Shaping a nanobody against a Bacillus AbrB/MazE/SpoVT family protein

A phenylalanine on a β-strand stands out at this site, its ring set among valines, glutamines and charged loops. It belongs to the target, an AbrB/MazE/SpoVT family DNA-binding domain-containing protein from Bacillus. Every structure and binding outcome here is computed, and none is measured.

Target sequence: MTIIKKIDKNGQITIPKDMLRELNFKDGLFVSVYRRQHLIIIEQKVNDAVSQCVLRNGRVSVPVELRYLLKIDNFTRLEVNVCLSTQKVFIKPLLQ

Starting nanobody: EVQLVESGGGLVQAGGSLRLSCVASGIGSSLRYMAWYRQPPGNERDWVATINSVFAAYADSVKGRFTVSRDNAKNTLYLQMNSLEPEDTATYYCWDQRRNIWGQGTLVTVSS

Predicted complex (target, then binder):
């Protein structure tokens, strides 16, 4: 399942409801938000070595350092995918 | 094995205060990613507050009135509830996210 999203003015991305339901993500959950190469990864497994954010109303904050490294602003199109076998959300900034 | 036991619930008048505790027991337990949820009578479980070693976050309905905290030396999670309203009536549960373990709950009843 692939959806195109943008970061809002507060630096948050809304994860589609269908993806949240498939992953069984609920409000109040800590999620790990980190970078692998050109991708941002969000997963339920908590890890002290990476940024932890709280899922609220289907929204997750994308850390400023990740947005800076990947050159993401409010106009950047972001390709959002889910991998159910690994229980991860993958966010890919679309270049050009 | 870790078990979570909530306590401190009871009957309180609107405008009052109550402090809930959640004590973890078990070998080598650590309260790193913890939350409070509540289940109002006849409704689903709603998020209240979430805490780790860095920060806490709150549902909009309790922000400014409730404070989550913990005492790692006692393996205890707290929920300080102030300015209680009748809609805060619920069974309150603590949740350990890493282990996916729930406590049994403690009932809070707020009368007008």
């Amino acid at each position: 399942m692939t959806i195109i999203k943008k970061i809002d003015k507060n630096g948050q991305i809304t994860i589609p409801k269908d993806m949240l339901r498939e992953l069984n993500f609920k409000d109040g959950l800590f999620v790990s938000v980190y970078r692998r190469q050109h991708l941002i990864i969000i997963e339920q497994k908590v890890n002290d070595a990476v940024s932890q954010c709280v899922l609220r109303n289907g929204r997750v904050s994308v850390p400023v350092e990740l947005r800076y490294l990947l050159k993401i602003d409010n106009f950047t199109r972001l390709e959002v995918n889910v991998c159910l076998s690994t229980q991860k959300v993958f966010i890919k900034p679309l270049l050009q | 094995e870790v078990q979570l036991v909530e306590s401190g619930g009871g009957l309180v008048q609107a405008g009052g205060s109550l402090r809930l505790s959640c004590v973890a027991s078990g070998i080598g337990s650590s309260l790193r990613y913890m939350a409070w949820y509540r289940q109002p009578p006849g409704n689903e479980r709603d998020w209240v507050a979430t805490i780790n070693s860095v920060f806490a976050a709150y549902a909009d309905s309790v922000k400014g009135r409730f404070t989550v905290s913990r005492d790692n030396a006692k393996n205890t999670l707290y929920l300080q509830m102030n300015s209680l309203e009748p809609e805060d009536t619920a069974t309150y549960y603590c949740w350990d996210q890493r282990r996916n373990i729930w406590g049994q709950g403690t009932l809070v009843t707020v009368s007008s």

Numbering runs sequentially along each chain, not by an antibody scheme. Target residues are marked as such, and all others belong to the binder. Each variant is made from, and compared with, the parent sequence, meaning the best design so far.

1. Could p.Phe55Ile give the binder a tighter hold on the target? Yes, a tighter hold is predicted. In CDR2, Phe55 rests against target Phe30 and Val54, while isoleucine keeps only Phe30. Framework Lys63 also comes near the like-charged target Arg56. These contacts do not explain the gain, though a smaller hydrophobic side chain may fit more easily beside the ring. The swap enters the parent sequence.

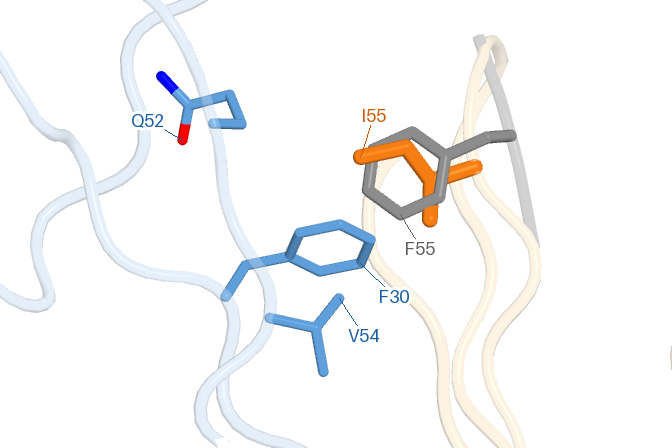
The p.Phe55Ile swap near target Phe30, Gln52 and Val54, with the old side chain gray, the new one orange and target residues blue. Throughout, dashed lines are the polar contacts of just the one model drawn; only those that persist from model to model count as bonds in the text.

2. How does p.Val54Arg stack up against the parent sequence? It is roughly level in predicted binding. The binder's Val54, in CDR2, has no lasting contact, and arginine only grazes target Gln52. The new charge finds no partner, and the swap is dropped.

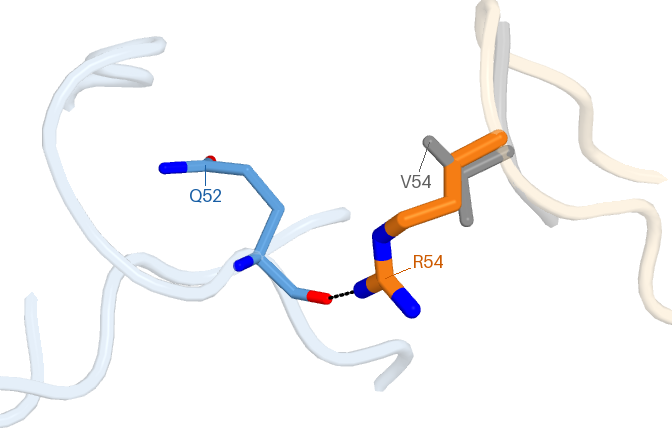
The p.Val54Arg swap beside target Gln52.

3. How do p.Tyr58Glu and p.Arg98Leu alter recognition of the target? Modelled recognition is essentially unchanged. In CDR2, Tyr58 brushes target Arg56, whereas Glu58 hydrogen-bonds to it through the backbone, without a salt bridge. In CDR3, leucine lies against target Val46 as arginine does. Asp60 gains a hydrogen bond to target Asn57, but Ala57 leaves target Val54. These shifts may cancel, and neither swap is kept.

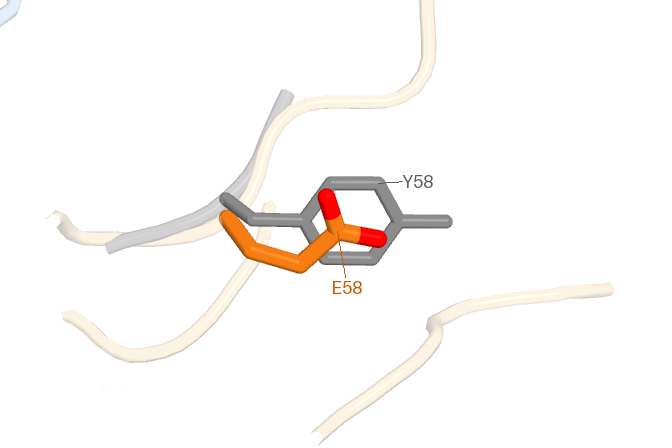
The p.Tyr58Glu swap, with no target residue close enough to draw.

4. If we make p.Tyr33Asp and p.Asn100Asp, do we lose affinity? No, predicted affinity rises. In CDR1, Tyr33 touches target Phe30, Val46 and Gln52 and hydrogen-bonds to target Asp48. Aspartate keeps Phe30 and settles against target Lys45, forming a salt bridge. Gln97 loses its hydrogen bond to the backbone of target Gln44, and CDR3 position 100 has no regular contact either way. The new charge pair is a plausible cause, although this variant cannot separate the swaps. Both are carried forward.

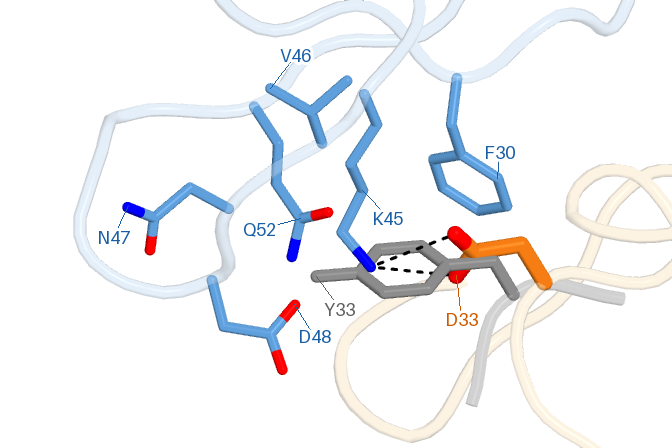
The p.Tyr33Asp swap among target Phe30, Lys45, Val46, Asp48 and Gln52.

5. Do p.Arg32Lys and p.Ser53Pro make a better or a worse binder? Neither, as the prediction stays comparable. In this parent, CDR1 Arg32 has no stable partner, while lysine forms a salt bridge with target Asp48. CDR2 position 53 stays off the target as serine or proline. An added salt bridge need not pay, perhaps because its charges are already well served by water. Both swaps are set aside.

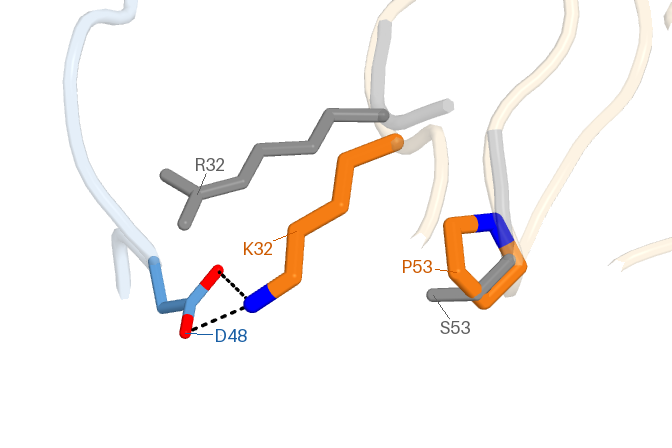
The p.Arg32Lys and p.Ser53Pro swaps, with target Asp48.

6. In which direction do p.Asp33Asn and p.Gln97Arg push binding? Steeply downward, by prediction, and the binder can no longer be placed reliably. Asparagine lacks the charge that pairs Asp33 with target Lys45. In CDR3, Gln97 nestles against target Leu29, Phe30 and Gln44 and hydrogen-bonds to the Phe30 backbone, a niche that may not admit a long cation. Either swap could be responsible, and both are discarded.

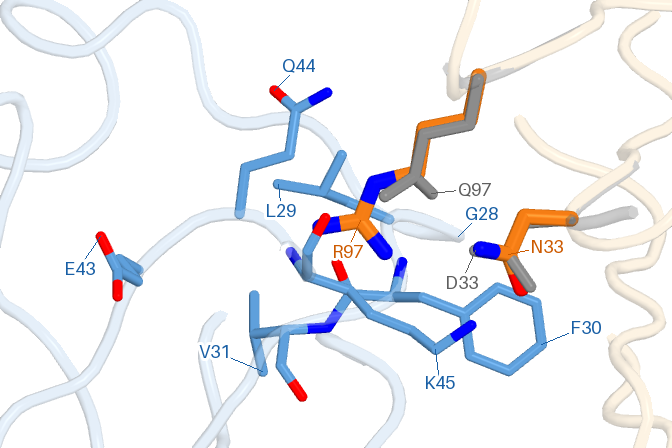
The p.Gln97Arg and p.Asp33Asn swaps laid onto the parent's pose, near target Leu29, Phe30, Gln44 and Lys45.

7. Could p.Val54Arg tighten the hold now that the parent carries Asp33? No, the computed hold stays similar. Valine and arginine both skim target Gln52, and Thr50 picks up target Val54 without evident benefit. The binder's position 54 seems too peripheral to matter much, and it remains valine.

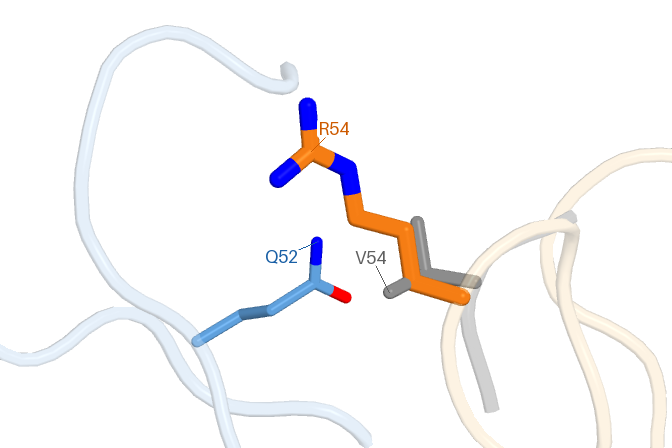
The p.Val54Arg swap next to target Gln52.

8. How does a variant with p.Asp33Trp, p.Met34Arg, p.Ile51Val and p.Asn52Tyr compare with the parent? It is predicted to fall far behind, with no dependable binding arrangement. In the parent, Asp33 and CDR2 Asn52 both touch target Phe30, and Asn52 hydrogen-bonds to target Gln52. Large rings here could crowd the site, and tryptophan cannot keep the salt bridge. Met34 in CDR1 and Ile51 in CDR2 have little or no target contact, though arginine at 34 might disturb the fold. The cause is unresolved, and the parent stands.

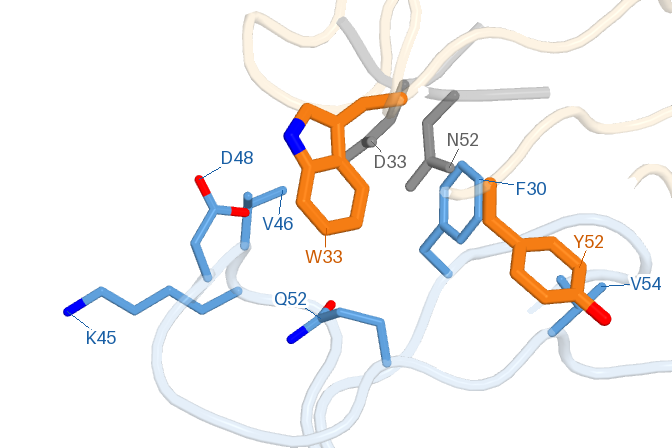
The p.Asp33Trp and p.Asn52Tyr swaps near target Phe30, Lys45 and Gln52.

9. How does p.Ile51Val alone alter recognition? Predicted recognition is about the same. Both side chains make only glancing contact with target Phe30, while Thr50 gains target Val54. This conservative trim is not kept, but it seems an unlikely cause of the previous collapse.

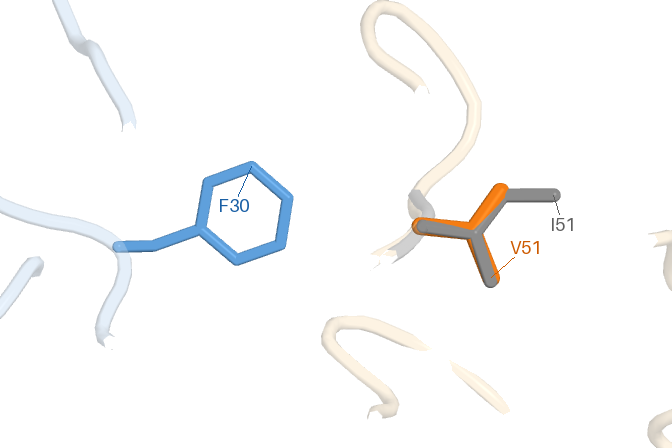
The p.Ile51Val swap near target Phe30.

10. If we combine p.Arg32Lys and p.Val54Arg, do we lose affinity? No, computed affinity is kept, without a gain. Position 54 still only brushes target Gln52. Lys32, like the arginine it replaces, has no lasting contact, so its earlier salt bridge to target Asp48 looks unreliable. The parent is unchanged.

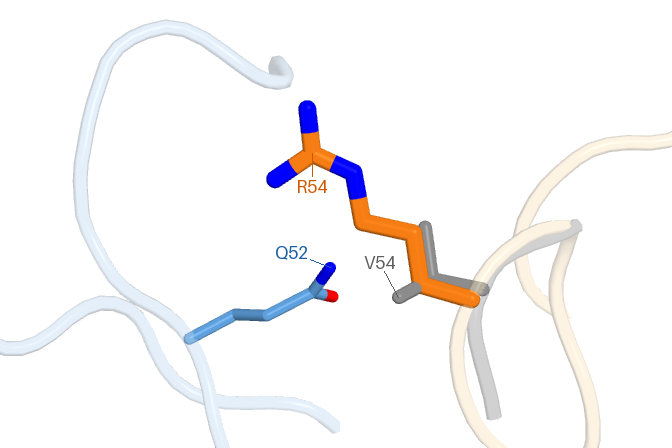
The p.Val54Arg swap, shown with target Gln52.

11. Do p.Tyr58Asn and p.Gln97Lys improve or worsen the binder? The prediction is much worse, and no trustworthy complex emerges. Tyr58 bonds to target Arg56 through its backbone, which asparagine could also do. Suspicion therefore falls on replacing the neutral amide of Gln97 with a positive charge, close to target Leu29, Phe30 and Lys45. That echoes variant 6, although neither isolates the position. Both swaps are dropped.

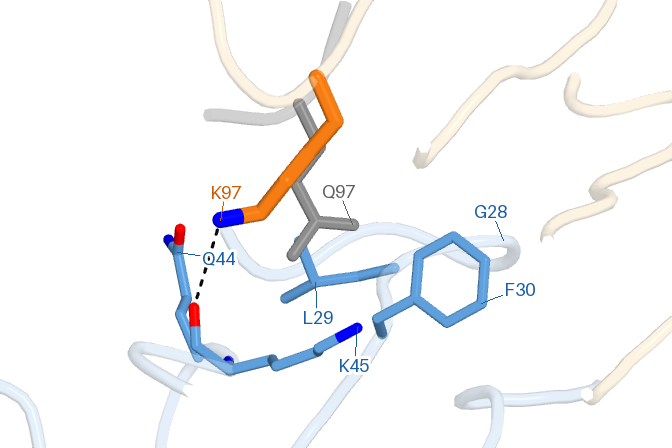
The p.Gln97Lys swap among target Leu29, Phe30, Gln44 and Lys45.

12. Which way do p.Asp33Gln, p.Ile51Val, p.Asn52Phe and p.Ala57Pro push binding? Sharply downward in the prediction, leaving the binder's position uncertain. Glutamine removes the charge facing target Lys45, and phenylalanine cannot hydrogen-bond to target Gln52. Proline may bend CDR2 where Ala57 meets target Val54. Only Val51 has been tolerated alone, so the other swaps share the suspicion. None is retained.

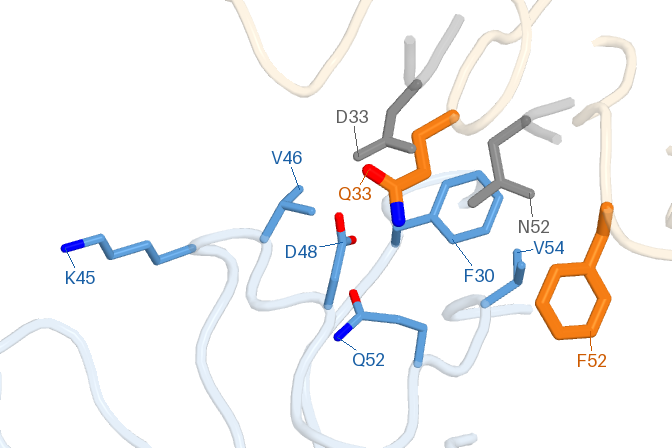
The p.Asp33Gln and p.Asn52Phe swaps near target Phe30, Lys45 and Gln52.

13. Could p.Met34Val give a tighter hold? No, the modelled hold is much the same. Neither residue engages the target. This position usually faces the nanobody's core, where another hydrophobic side chain may serve equally well. Methionine stays.

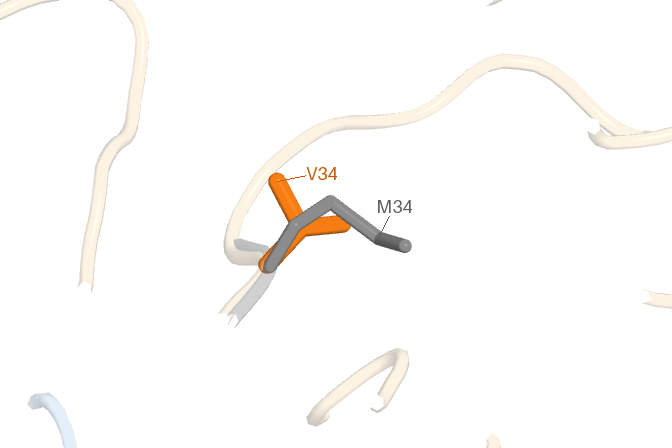
The p.Met34Val swap, with no target residue near enough to show.

14. Where does a variant with p.Asp33Ile, p.Thr50Ile, p.Ile51Leu and p.Asn52Gly stand against the parent? Far behind in predicted binding, with no credible placement. In CDR2, Thr50 touches target Gly28 and Phe30 and hydrogen-bonds to the Gly28 backbone. The variant removes its hydroxyl, the Asp33 charge and the Asn52 amide, while also changing the marginal Ile51. Hydrophobic surface probably cannot replace those polar anchors, though no single swap can be blamed. The parent is kept.

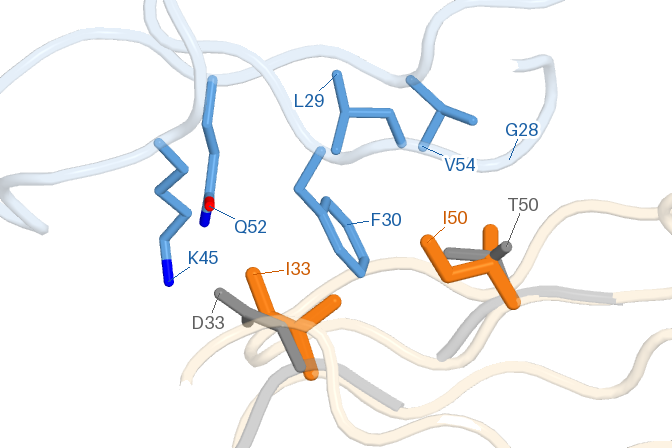
The p.Thr50Ile and p.Asp33Ile swaps laid onto the parent's pose, near target Gly28, Phe30 and Lys45.

15. How do p.Asn52Leu and p.Ile55Asn alter recognition? Computed recognition worsens greatly. Leu52 still touches target Phe30 but forfeits the hydrogen bond to target Gln52, and Asn55 loses isoleucine's contact with the ring. Asp33 and Thr50 also lose their close fit against target Lys45 and Gly28, respectively. The placement of polar and hydrophobic groups seems to matter, since exchanging them loosens neighbouring contacts too. Both swaps are rejected.

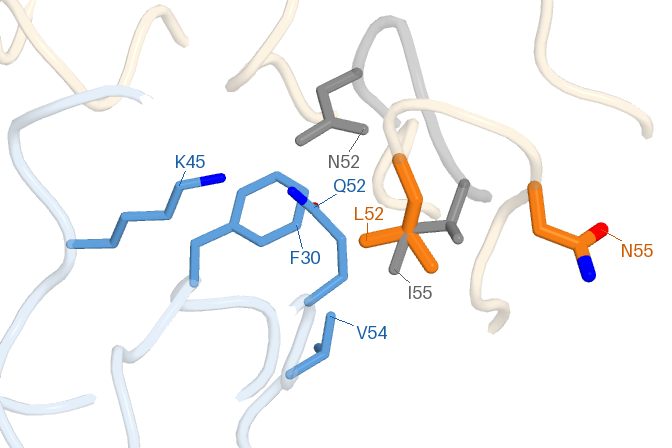
The p.Asn52Leu and p.Ile55Asn swaps near target Phe30, Gln52 and Val54.

16. If we make p.Asp33Tyr, do we lose affinity? Yes, predicted affinity falls. Tyrosine keeps target Phe30 and regains target Val46, Gln52 and the hydrogen bond to Asp48. Gln97 recovers its bond to the backbone of target Gln44, and Arg98 closes on target Val46. Yet the salt bridge to target Lys45 is gone, and it apparently outweighs this broader contact. Because Asp100 remains, this reversal supports Asp33 as a source of the gain in variant 4. Aspartate stays.

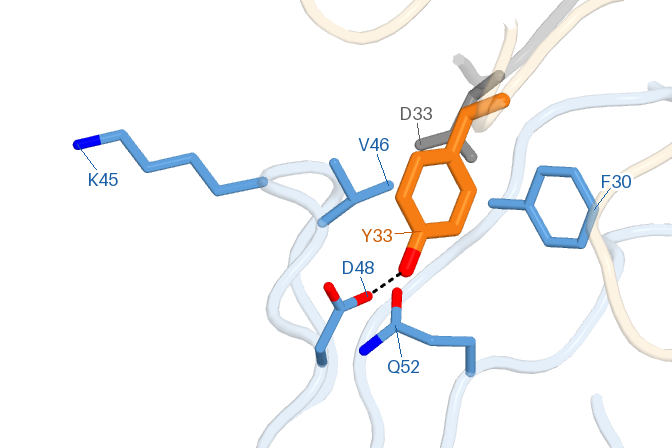
The p.Asp33Tyr swap among target Phe30, Lys45, Val46, Asp48 and Gln52.

17. Do p.Asp33Glu, p.Thr50Ala, p.Ile51Met and p.Asn52Ile yield a better or a worse binder? A far worse one is predicted, with no settled way of docking. Glutamate keeps the charge, but its extra length may misalign it with target Lys45. Ala50 and Ile52 lack the groups that hydrogen-bond to target Gly28 and Gln52, and Met51 changes a marginal contact. Charge at 33 alone does not rescue this combination, which is discarded.

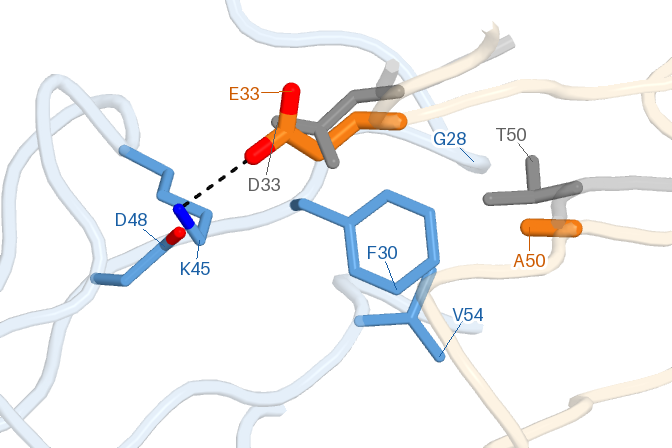
The p.Asp33Glu and p.Thr50Ala swaps near target Gly28, Phe30 and Lys45.

18. In which direction do p.Thr50Ser, p.Ile51Asn, p.Tyr58Leu and p.Arg98Leu push binding? Upward, according to the prediction. Serine preserves the hydrogen bond to the backbone of target Gly28 and the contact with Phe30, while trading its close fit against Gly28 for target Val54. Asn51 still only grazes target Phe30, and Leu58 keeps the backbone bond to target Arg56. Leu98 sits against target Val46, which arginine merely brushes in this parent, and Ile55 gains target Cys53. Better hydrophobic fit with the polar anchors intact may explain the gain, but no swap earns individual credit. All are carried forward.

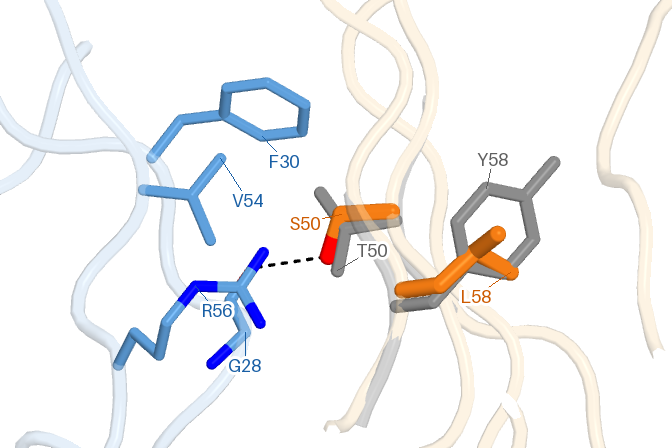
The p.Thr50Ser and p.Tyr58Leu swaps near target Gly28, Phe30, Val54 and Arg56.

Variant 18 is the best design overall, with a confidently modelled interface and far better predicted binding than the start. It carries p.Tyr33Asp, p.Thr50Ser, p.Ile51Asn, p.Phe55Ile, p.Tyr58Leu, p.Arg98Leu and p.Asn100Asp.

Final nanobody: EVQLVESGGGLVQAGGSLRLSCVASGIGSSLRDMAWYRQPPGNERDWVASNNSVIAALADSVKGRFTVSRDNAKNTLYLQMNSLEPEDTATYYCWDQLRDIWGQGTLVTVSS

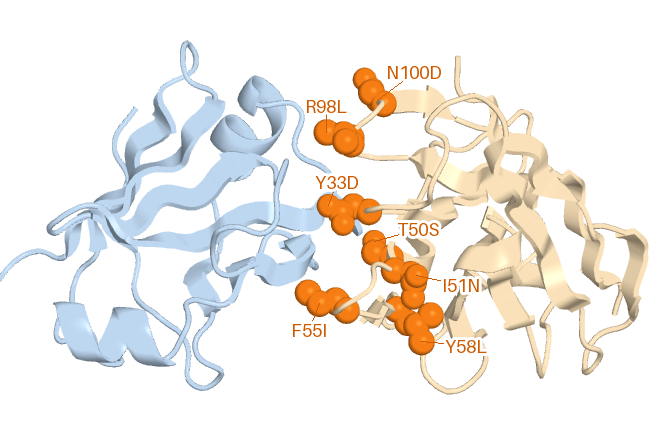
The final complex, with the target pale blue, the binder pale orange and side chains that differ from the start as orange spheres.

The predictions favor surrounding target Phe30 with compact side chains, mostly ones that also make a polar bond. These are aspartate at 33 for target Lys45, a small hydroxyl at 50 for the backbone of target Gly28, asparagine at 52 for target Gln52, and glutamine at 97 for the backbone of target Phe30 and Lys45. Isoleucine at 55 supplies hydrophobic cover. Single swaps support the choices at 33 and 55, while the others rest on combined swaps and modelled contacts.

The framework also carries the interface, although these positions go untested. Tyr37 and Trp102 join CDR3 Trp95 around target Lys26, Trp47 spans target Asp27, Gly28, Val54 and Arg56, and Asp60 pairs with that arginine. Binder positions 32, 34, 51, 54, 58 and 98 tolerate some change. The predictions argue against giving up Asp33, putting a positive charge at 97, stripping the polar groups from 50 and 52, or pairing a hydrophobic 52 with a polar 55.